# Side-chain changes in a minibinder against a Verrucomicrobiota TPR protein

The surface covered by the binder ran from a tryptophan-bearing loop near the target's N-terminus, across neighboring helices with exposed nonpolar side chains, to an aspartate toward the C-terminus. The target was a tetratricopeptide (TPR) repeat protein from Verrucomicrobiota, possibly a single domain of it, and the binder was a 70-residue helical protein. All structures and outcomes here came from computation, and no affinity was measured.

Target sequence: MSENEYISELRARWPRGWSSDQPNFEATPETIALADEAVREFPDSPKLWCMRGDLIQLASESCPHSLDDVLACYQRATEIDPQFVEAWESMGHFHSAVLDDEHTAQRFFNEAERLSGHHVA

Starting binder: GILREIYREFKELMRELSGANEEERKEVLKEFSGDEEDVEELLEILNSGDERSMVRFLYIFVRIERKKRR

Modelled complex:
Amino acid sequence: MSENEYISELRARWPRGWSSDQPNFEATPETIALADEAVREFPDSPKLWCMRGDLIQLASESCPHSLDDVLACYQRATEIDPQFVEAWESMGHFHSAVLDDEHTAQRFFNEAERLSGHHVA
Amino acid sequence: GILREIYREFKELMRELSGANEEERKEVLKEFSGDEEDVEELLEILNSGDERSMVRFLYIFVRIERKKRR
């Protein structure tokens, strides 16, 4: 499966609540296994790392991954591509909401904003 | 620990909301949140259908639950 095919398949399985034909509020074990496979096959894809981090947080209780693994996903994405705005935003939100560390979160939000402003100018 | 419990409670809330109509969803979110600004934000996120909406909702939920436990 190509990188774009992994992204498309994960999006098709993405939990979106009740906005689809069937309520889907939880990433299934099969979806998590697919995300694990995706980053194993494409370890240099910042998008797939961010998607995996999001899905682990939405996973069922059977998921073998932890919140430390979520942070590692976002961190890896920033290391792969420091210009990938989504990764910096995810780092900011995770630190603010989950880690209760607004000071650190603001540094990540500032980086995301700087990168977005670069493209606008 | 506490974050695992909060994430479990999030899943329970989502299951309750998935079986409810719009009026019932507002009532459930009001009882949970206690703050009308949070309820409107949560409803807008959940109604958007955006692929990142569930994680955004989760983060608001976690913030509210941490405040309750302080």
């Amino acid at each position: 499966m190509s990188e774009n095919e992994y992204i498309s398949e994960l999006r098709a399985r993405w939990p979106r609540g009740w906005s689809s034909d069937q309520p889907n509020f939880e990433a299934t074990p099969e979806t998590i296994a697919l995300a694990d496979e995706a980053v194993r096959e494409f370890p240099d894809s910042p998008k797939l790392w961010c998607m995996r981090g999001d899905l682990i947080q939405l996973a069922s209780e059977s998921c073998p991954h932890s919140l430390d693994d979520v942070l590692a996903c976002y961190q890896r994405a920033t290391e792969i591509d420091p210009q990938f705005v989504e990764a910096w935003e995810s780092m900011g939100h995770f630190h603010s909401a989950v880690l209760d560390d607004e000071h650190t979160a603001q540094r990540f939000f500032n980086e995301a904003e700087r990168l977005s402003g670069h493209h606008v100018a | 620990g506490i974050l695992r419990e909060i994430y479990r409670e999030f899943k329970e809330l989502m299951r309750e909301l998935s079986g409810a109509n719009e009026e019932e969803r507002k009532e459930v979110l009001k009882e949970f949140s206690g703050d009308e600004e949070d309820v409107e934000e949560l409803l807008e996120i959940l109604n958007s259908g955006d692929e990142r909406s569930m994680v955004r909702f989760l983060y608001i939920f976690v913030r509210i639950e941490r405040k309750k436990r302080r």

At the start, binder helices 1 and 4 lay against target residues F25, Q57 and L58, and helix 4 continued along target H93 to D100. Helices 1, 2 and 3 all reached the target's loop residue W18.

Each variant was built on the baseline, the best design up to that point, and compared with it. Changes were carried forward only when they produced a new baseline.

## Y7→F

Y7→F, in helix 1, left predicted binding about the same, and the baseline kept its tyrosine. Phenylalanine still packed against target Q57 and L67 but could not make the hydrogen bond to Q57. This suggested that the ring mattered more than the hydroxyl.

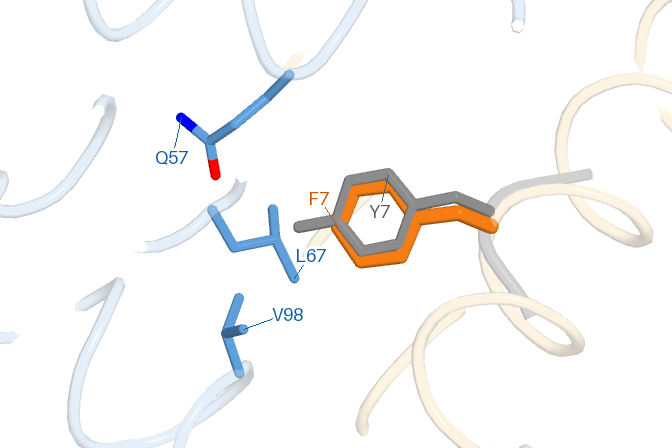
Y7→F beside target Q57, L67 and V98, with the old side chain in gray, the new one in orange and target residues in blue. Here and below, any dashes link polar atoms that lie close in one sampled model; the text follows the consensus of the predictions, so the two can differ.

## M54→L

With M54→L, in helix 4, predicted binding was stronger, and this variant became the baseline. Methionine had rested against target P15, R16, F25 and L58. Leucine kept those neighbors and added G17, while binder R52 gained a hydrogen bond to target S90. A branched, less flexible side chain probably fitted this largely nonpolar site more snugly.

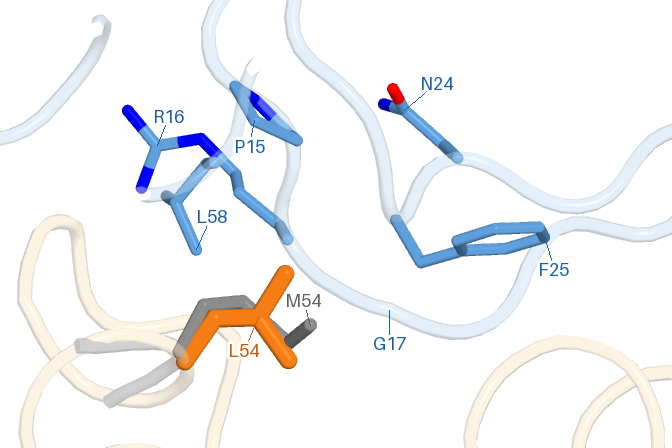
M54→L among target P15, R16, G17, F25 and L58.

## L54→A

L54→A came out behind in the prediction. Alanine reached only target L58, giving up P15, R16, G17 and F25, and binder L17 and N47 lost their contacts with target W18. A methyl group was evidently too small to bridge the target's loop and helix.

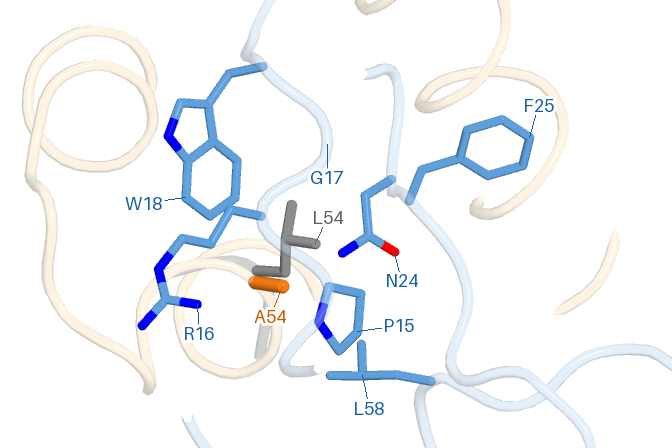
L54→A with target P15, R16, G17, W18, F25 and L58.

## V62→F

The model rated V62→F, in helix 4, less likely to bind. Valine had only grazed target A97 and V98, whereas phenylalanine packed against both. However, binder Y7 lost its hydrogen bond to target Q57. Since Y7→F had shed that bond without evident cost, its loss was an incomplete explanation, and the larger ring may have crowded the surrounding packing.

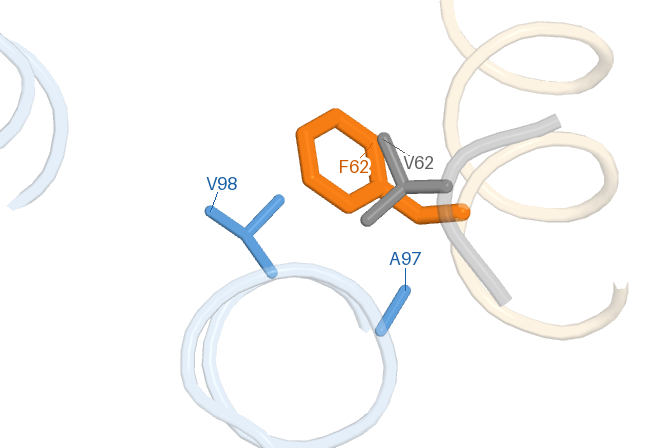
V62→F next to target A97 and V98.

## K11→R

K11→R, in helix 1, came out ahead in the prediction and was carried forward. Lysine had lain against target E26 and hydrogen-bonded to the backbone of A59. Arginine lay along target S60 and E61 instead, where its broad, positive end suited an acidic neighborhood, although no salt bridge appeared.

Elsewhere, binder F10 gained packing on target L58. Target W18 picked up a backbone hydrogen bond from binder L17 and packing from L43, while losing its bond to N47. The benefit may have come partly from this wider settling.

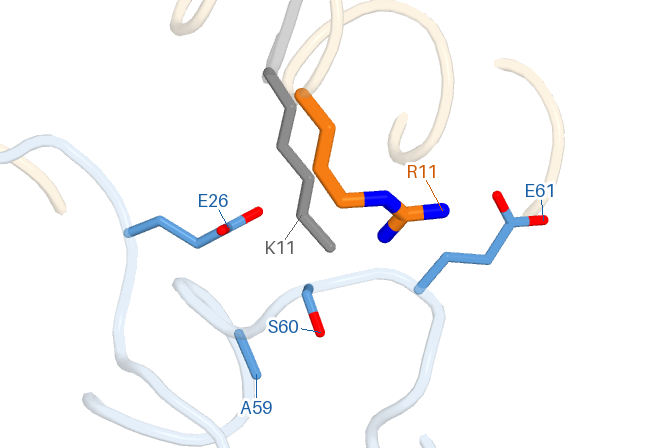
K11→R near target E26, A59, S60 and E61.

## E51→F

Predicted binding was weaker with E51→F, in the loop before helix 4. Phenylalanine kept the packing on target R11 and W14 and the backbone hydrogen bond to W14, but could not replace glutamate's salt bridge to target R11. The contacts that binder F10, L17 and L43 had just gained also disappeared. This basic patch appeared to prefer a negative charge to an aromatic ring.

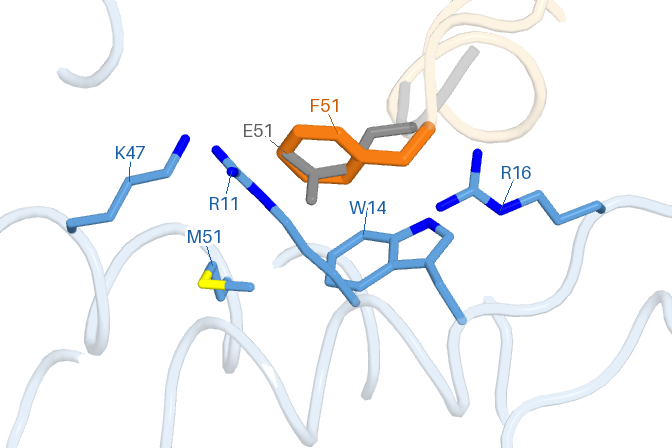
E51→F with target R11, W14, R16 and K47.

## Y7→P

Y7→P fell far behind in the prediction. Proline made no lasting contact where tyrosine had engaged target Q57 and L67. Binder F10 also came off target L58, and binder R11 left S60 and E61 for a salt bridge with E26. Losing the ring probably did much of the damage, and proline, which lacks a backbone NH, may also have distorted helix 1.

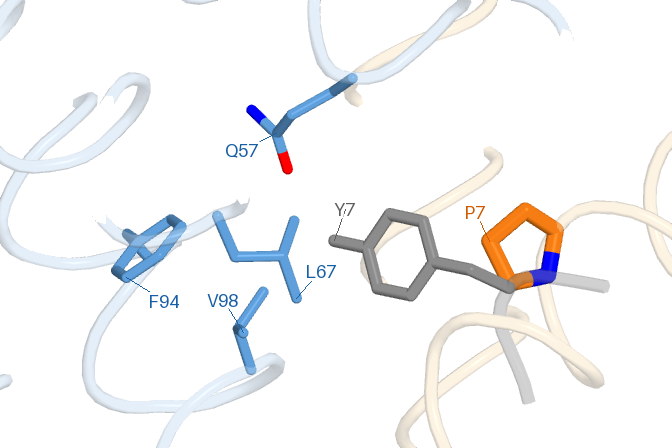
Y7→P near target Q57, L67, F94 and V98.

## R25→F

R25→F, in helix 2, made binding less likely by the model. Both side chains packed against target W18, but with phenylalanine, binder L17 and L43 lost their hold on that tryptophan. Pairing aromatic rings can be favorable, yet here the rigid ring seemed to fit less well among the other residues around W18 than the flexible arginine had.

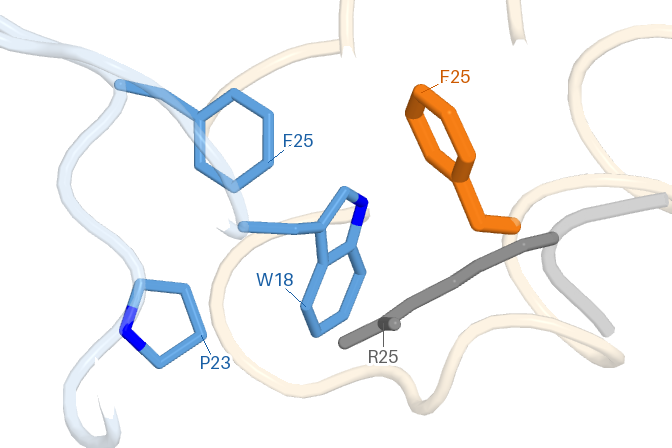
Binder R25→F beside target W18, P23 and F25.

## N47→A + R52→G

Together, N47→A + R52→G strengthened predicted binding, and both entered the baseline. At position 47 in helix 3, alanine packed on target W18 as asparagine had. At position 52 in helix 4, glycine gave up arginine's packing and salt bridge with target D54, and binder R15 also lost a salt bridge with target E26. The contacts did not explain the gain, and neither change was tested alone.

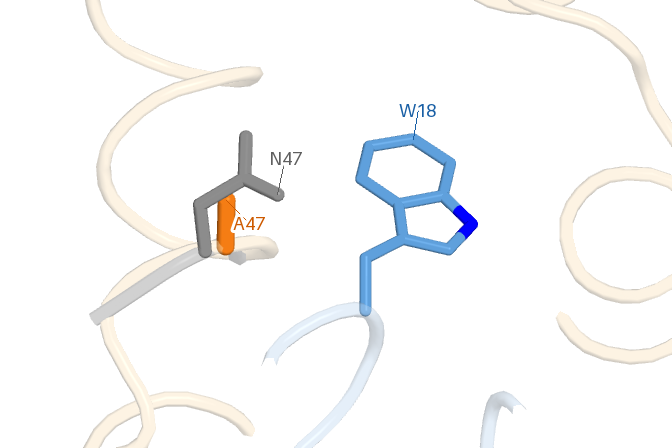
N47→A against target W18.

## Y7→S

Predicted binding was far weaker with Y7→S. Serine held neither target Q57 nor L67, and the binder shifted on the target. Binder L3 moved from target L67 and V98 to F25, and binder F10 left target L58. Serine had a hydroxyl but little reach. Taken with the phenylalanine and proline variants, this pointed to the large ring as an anchor for helix 1.

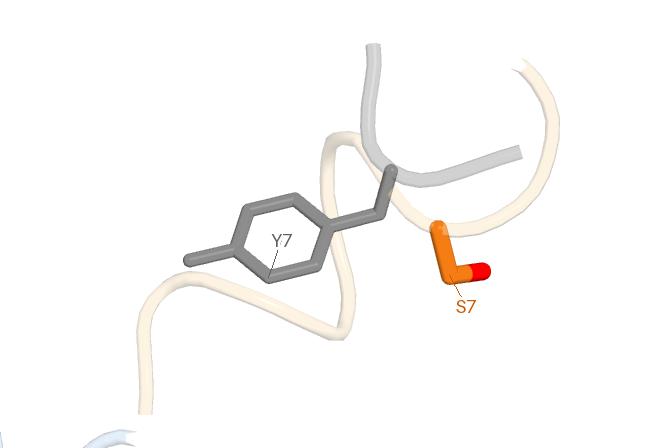
Y7→S with the old binder laid onto the new pose, and no target residue close enough to be drawn.

## L46→I

L46→I, in helix 3, came out behind in the prediction. Isoleucine kept the packing on target W18 and added F25, but the backbone-to-backbone hydrogen bond with W18 was gone. Branching closer to the main chain may have spoiled the approach that this bond required.

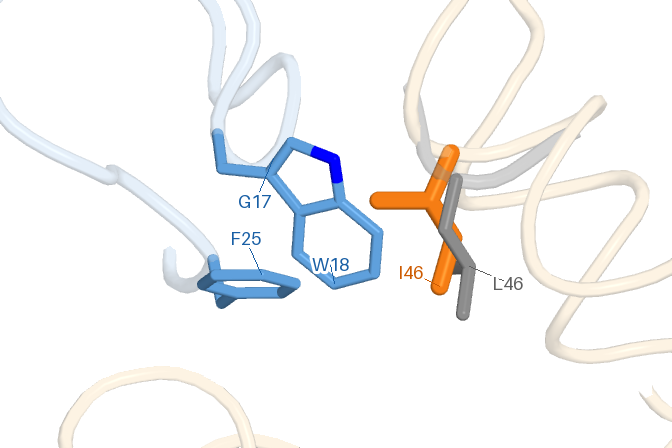
L46→I with target G17, W18 and F25.

## V55→K + Y59→V

The helix 4 pair V55→K + Y59→V was far less likely to bind, by the model. Lysine 55 formed a salt bridge with target D54 and a hydrogen bond to S90, but lost valine's packing on target L58. Tyrosine 59 had hydrogen-bonded to target Q57 and packed against Q57, H93, F94, A97 and V98, while valine reached only H93. The new polar contacts apparently could not repay the lost packing, though the cost could not be divided between the changes.

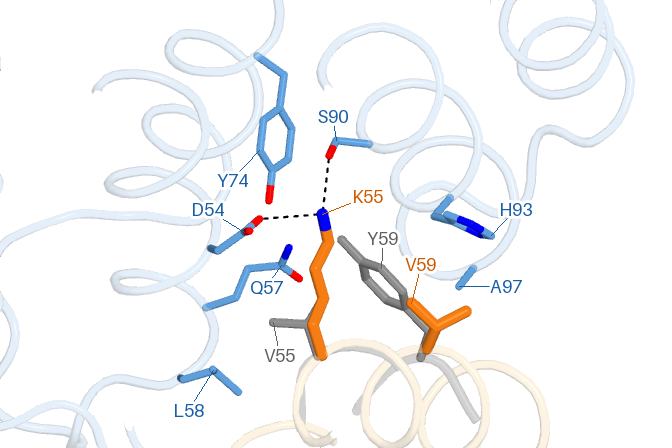
V55→K + Y59→V among target D54, Q57, L58, S90, H93 and A97.

## G49→Q + R66→N

G49→Q + R66→N weakened predicted binding. Glutamine 49, in the loop after helix 3, kept the backbone hydrogen bond to target R16 and added a bond to the backbone of W18. However, binder L17 and L46 lost their backbone bonds to W18, and L43 lost its packing there. In helix 4, the shorter asparagine 66 bonded to the backbone of target A97 instead of V98 and no longer reached D100. Either change could have been responsible.

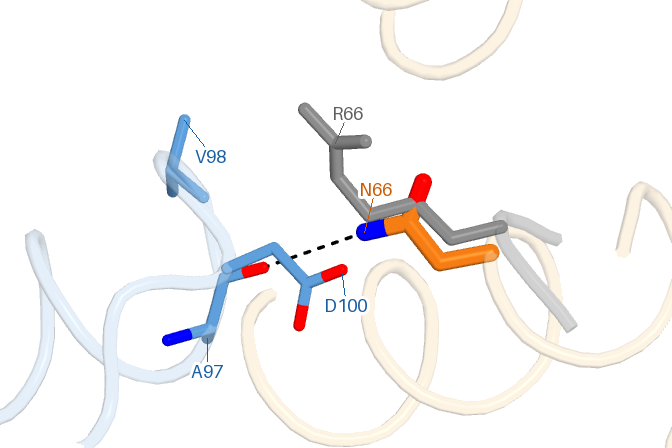
R66→N beside target A97, V98 and D100.

## Y59→L

On its own, Y59→L gave far weaker predicted binding. Leucine touched target H93 and A97 but lost F94, V98 and both the packing and the hydrogen bond with Q57. Binder contacts with target L58 and W18 loosened too. Like valine before it, an aliphatic side chain seemed unable to span the site that tyrosine filled.

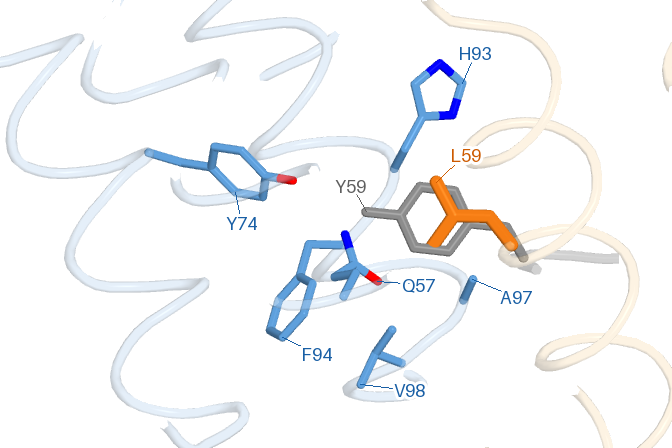
Y59→L with target Q57, Y74, H93, F94, A97 and V98.

## L43→E

L43→E, in helix 3, came out about level in the prediction and was not kept. Leucine had packed on target W18, whereas glutamate only brushed it. That contact was probably peripheral, with room for a charge to face solvent.

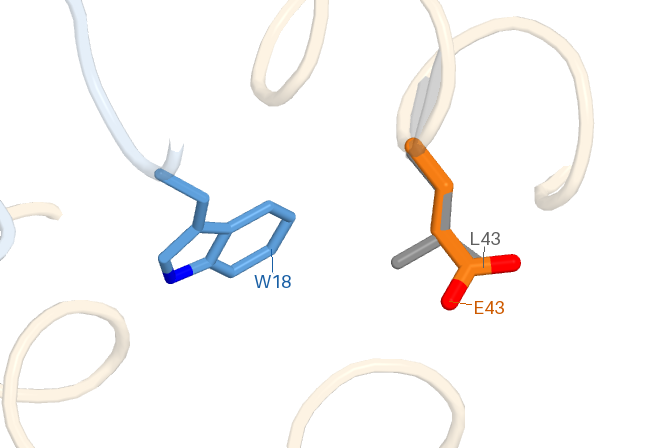
L43→E near target W18.

## L46→Q + R63→A

The prediction put L46→Q + R63→A far behind the baseline. Glutamine 46 packed on target G17 and W18 and hydrogen-bonded to R16 and S19, but the backbone pairing with W18 was lost, as it had been with isoleucine. In helix 4, alanine 63 gave up arginine's hydrogen bond to target S96 and its packing on A97. Binder F10, L17 and L43 lost contacts as well. With both ends of the interface disturbed, neither change could be singled out.

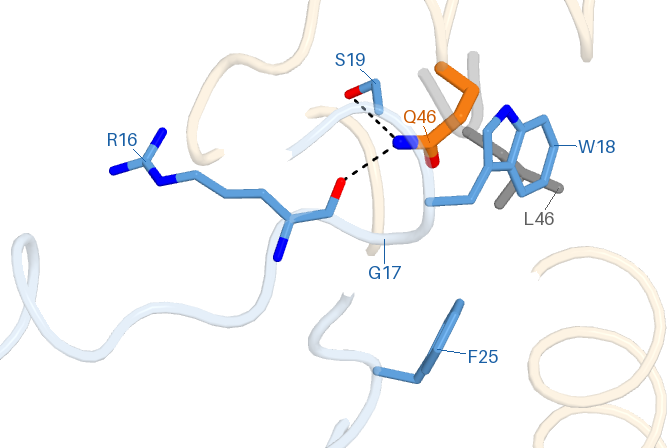
L46→Q among target R16, G17, W18, S19 and F25.

## M14→P

M14→P, in helix 1, left the binder far less likely to bind, by the model. Methionine had packed on target F25, and proline touched P23 and N24 as well. Along the same helix, though, L3 lost target L67, F10 moved from target L58 to F25, and L17 lost its backbone bond to W18. A mid-helix proline probably bent or displaced the helix.

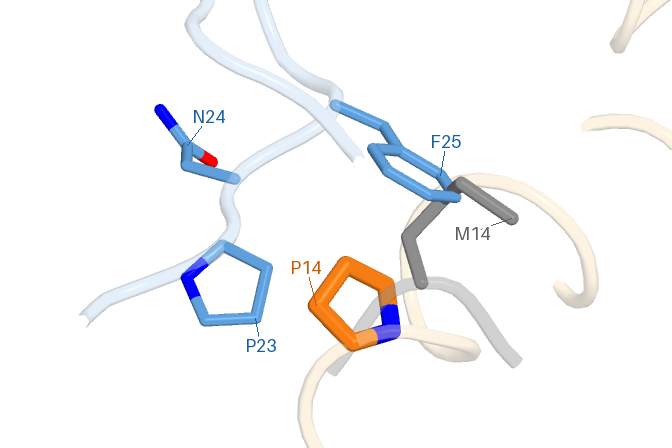
M14→P near target P23, N24 and F25, with the old binder laid onto the new pose.

## L43→I

Predicted binding was essentially unchanged by L43→I, so the baseline retained leucine. Isoleucine packed on target W18 in the same way. Together with the glutamate variant, this marked position 43 as tolerant.

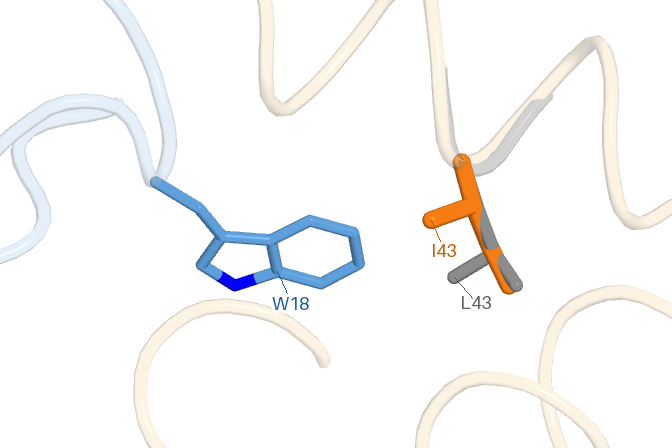
L43→I next to target W18.

## S53→D

S53→D, near the start of helix 4, made predicted binding far weaker. Serine had only skimmed target R16, and aspartate formed no steady contact with the target despite that nearby positive charge. New interactions appeared between binder G49 and target S19, and between binder R66 and target D100. The contacts left the large drop unexplained.

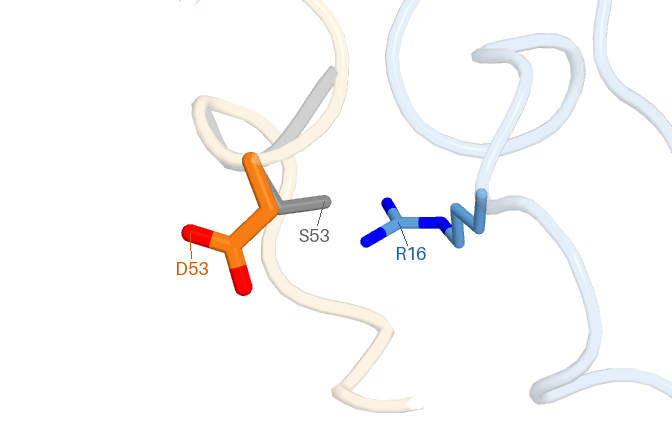
S53→D near target R16.

## The resulting design

The best design carried K11→R + N47→A + R52→G + M54→L. It came out far ahead of the starting binder in the prediction, and its interface was modelled with confidence.

Final binder: GILREIYREFRELMRELSGANEEERKEVLKEFSGDEEDVEELLEILASGDEGSLVRFLYIFVRIERKKRR

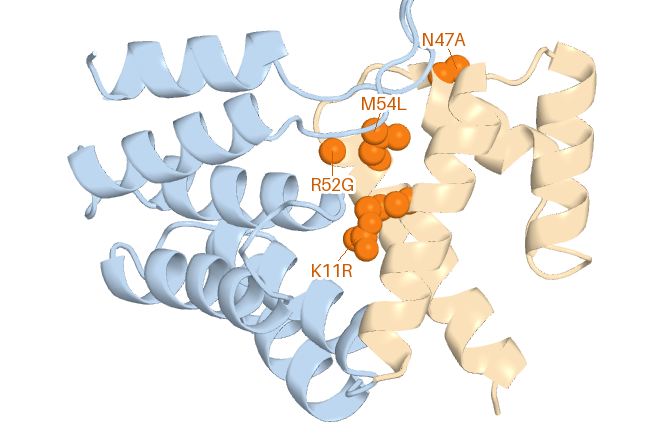
The whole final complex, with the target in pale blue, the binder in pale orange and side chains that differ from the start as orange spheres.

## What the predictions favored for this target

The predictions favored large aromatic side chains on either side of target Q57. Binder position 7 accepted tyrosine or phenylalanine against target Q57 and L67. Position 59 did best with tyrosine, which spanned target Q57, H93, F94, A97 and V98.

At the target's loop, leucine was preferred at binder position 54, between P15, R16, G17, F25 and L58. Target W18 was best held by binder L17, R25 and L46, with backbone hydrogen bonds from positions 17 and 46, while position 43 could vary.

Among charged residues, the model favored binder E51 facing target R11, R16 and K47, and arginine at binder position 11 beside target S60 and E61. Binder A47 and G52 were supported only as a pair. Binder G49, V55, R63 and R66 were reasonable to retain, although each had been changed only alongside another residue.

The predictions argued against proline in helix 1, smaller side chains at binder positions 7, 54 and 59, phenylalanine at 25, 51 or 62, isoleucine at 46 and aspartate at 53. Added hydrogen bonds and salt bridges did not rescue variants that had lost the main packing or the backbone bonds to target W18.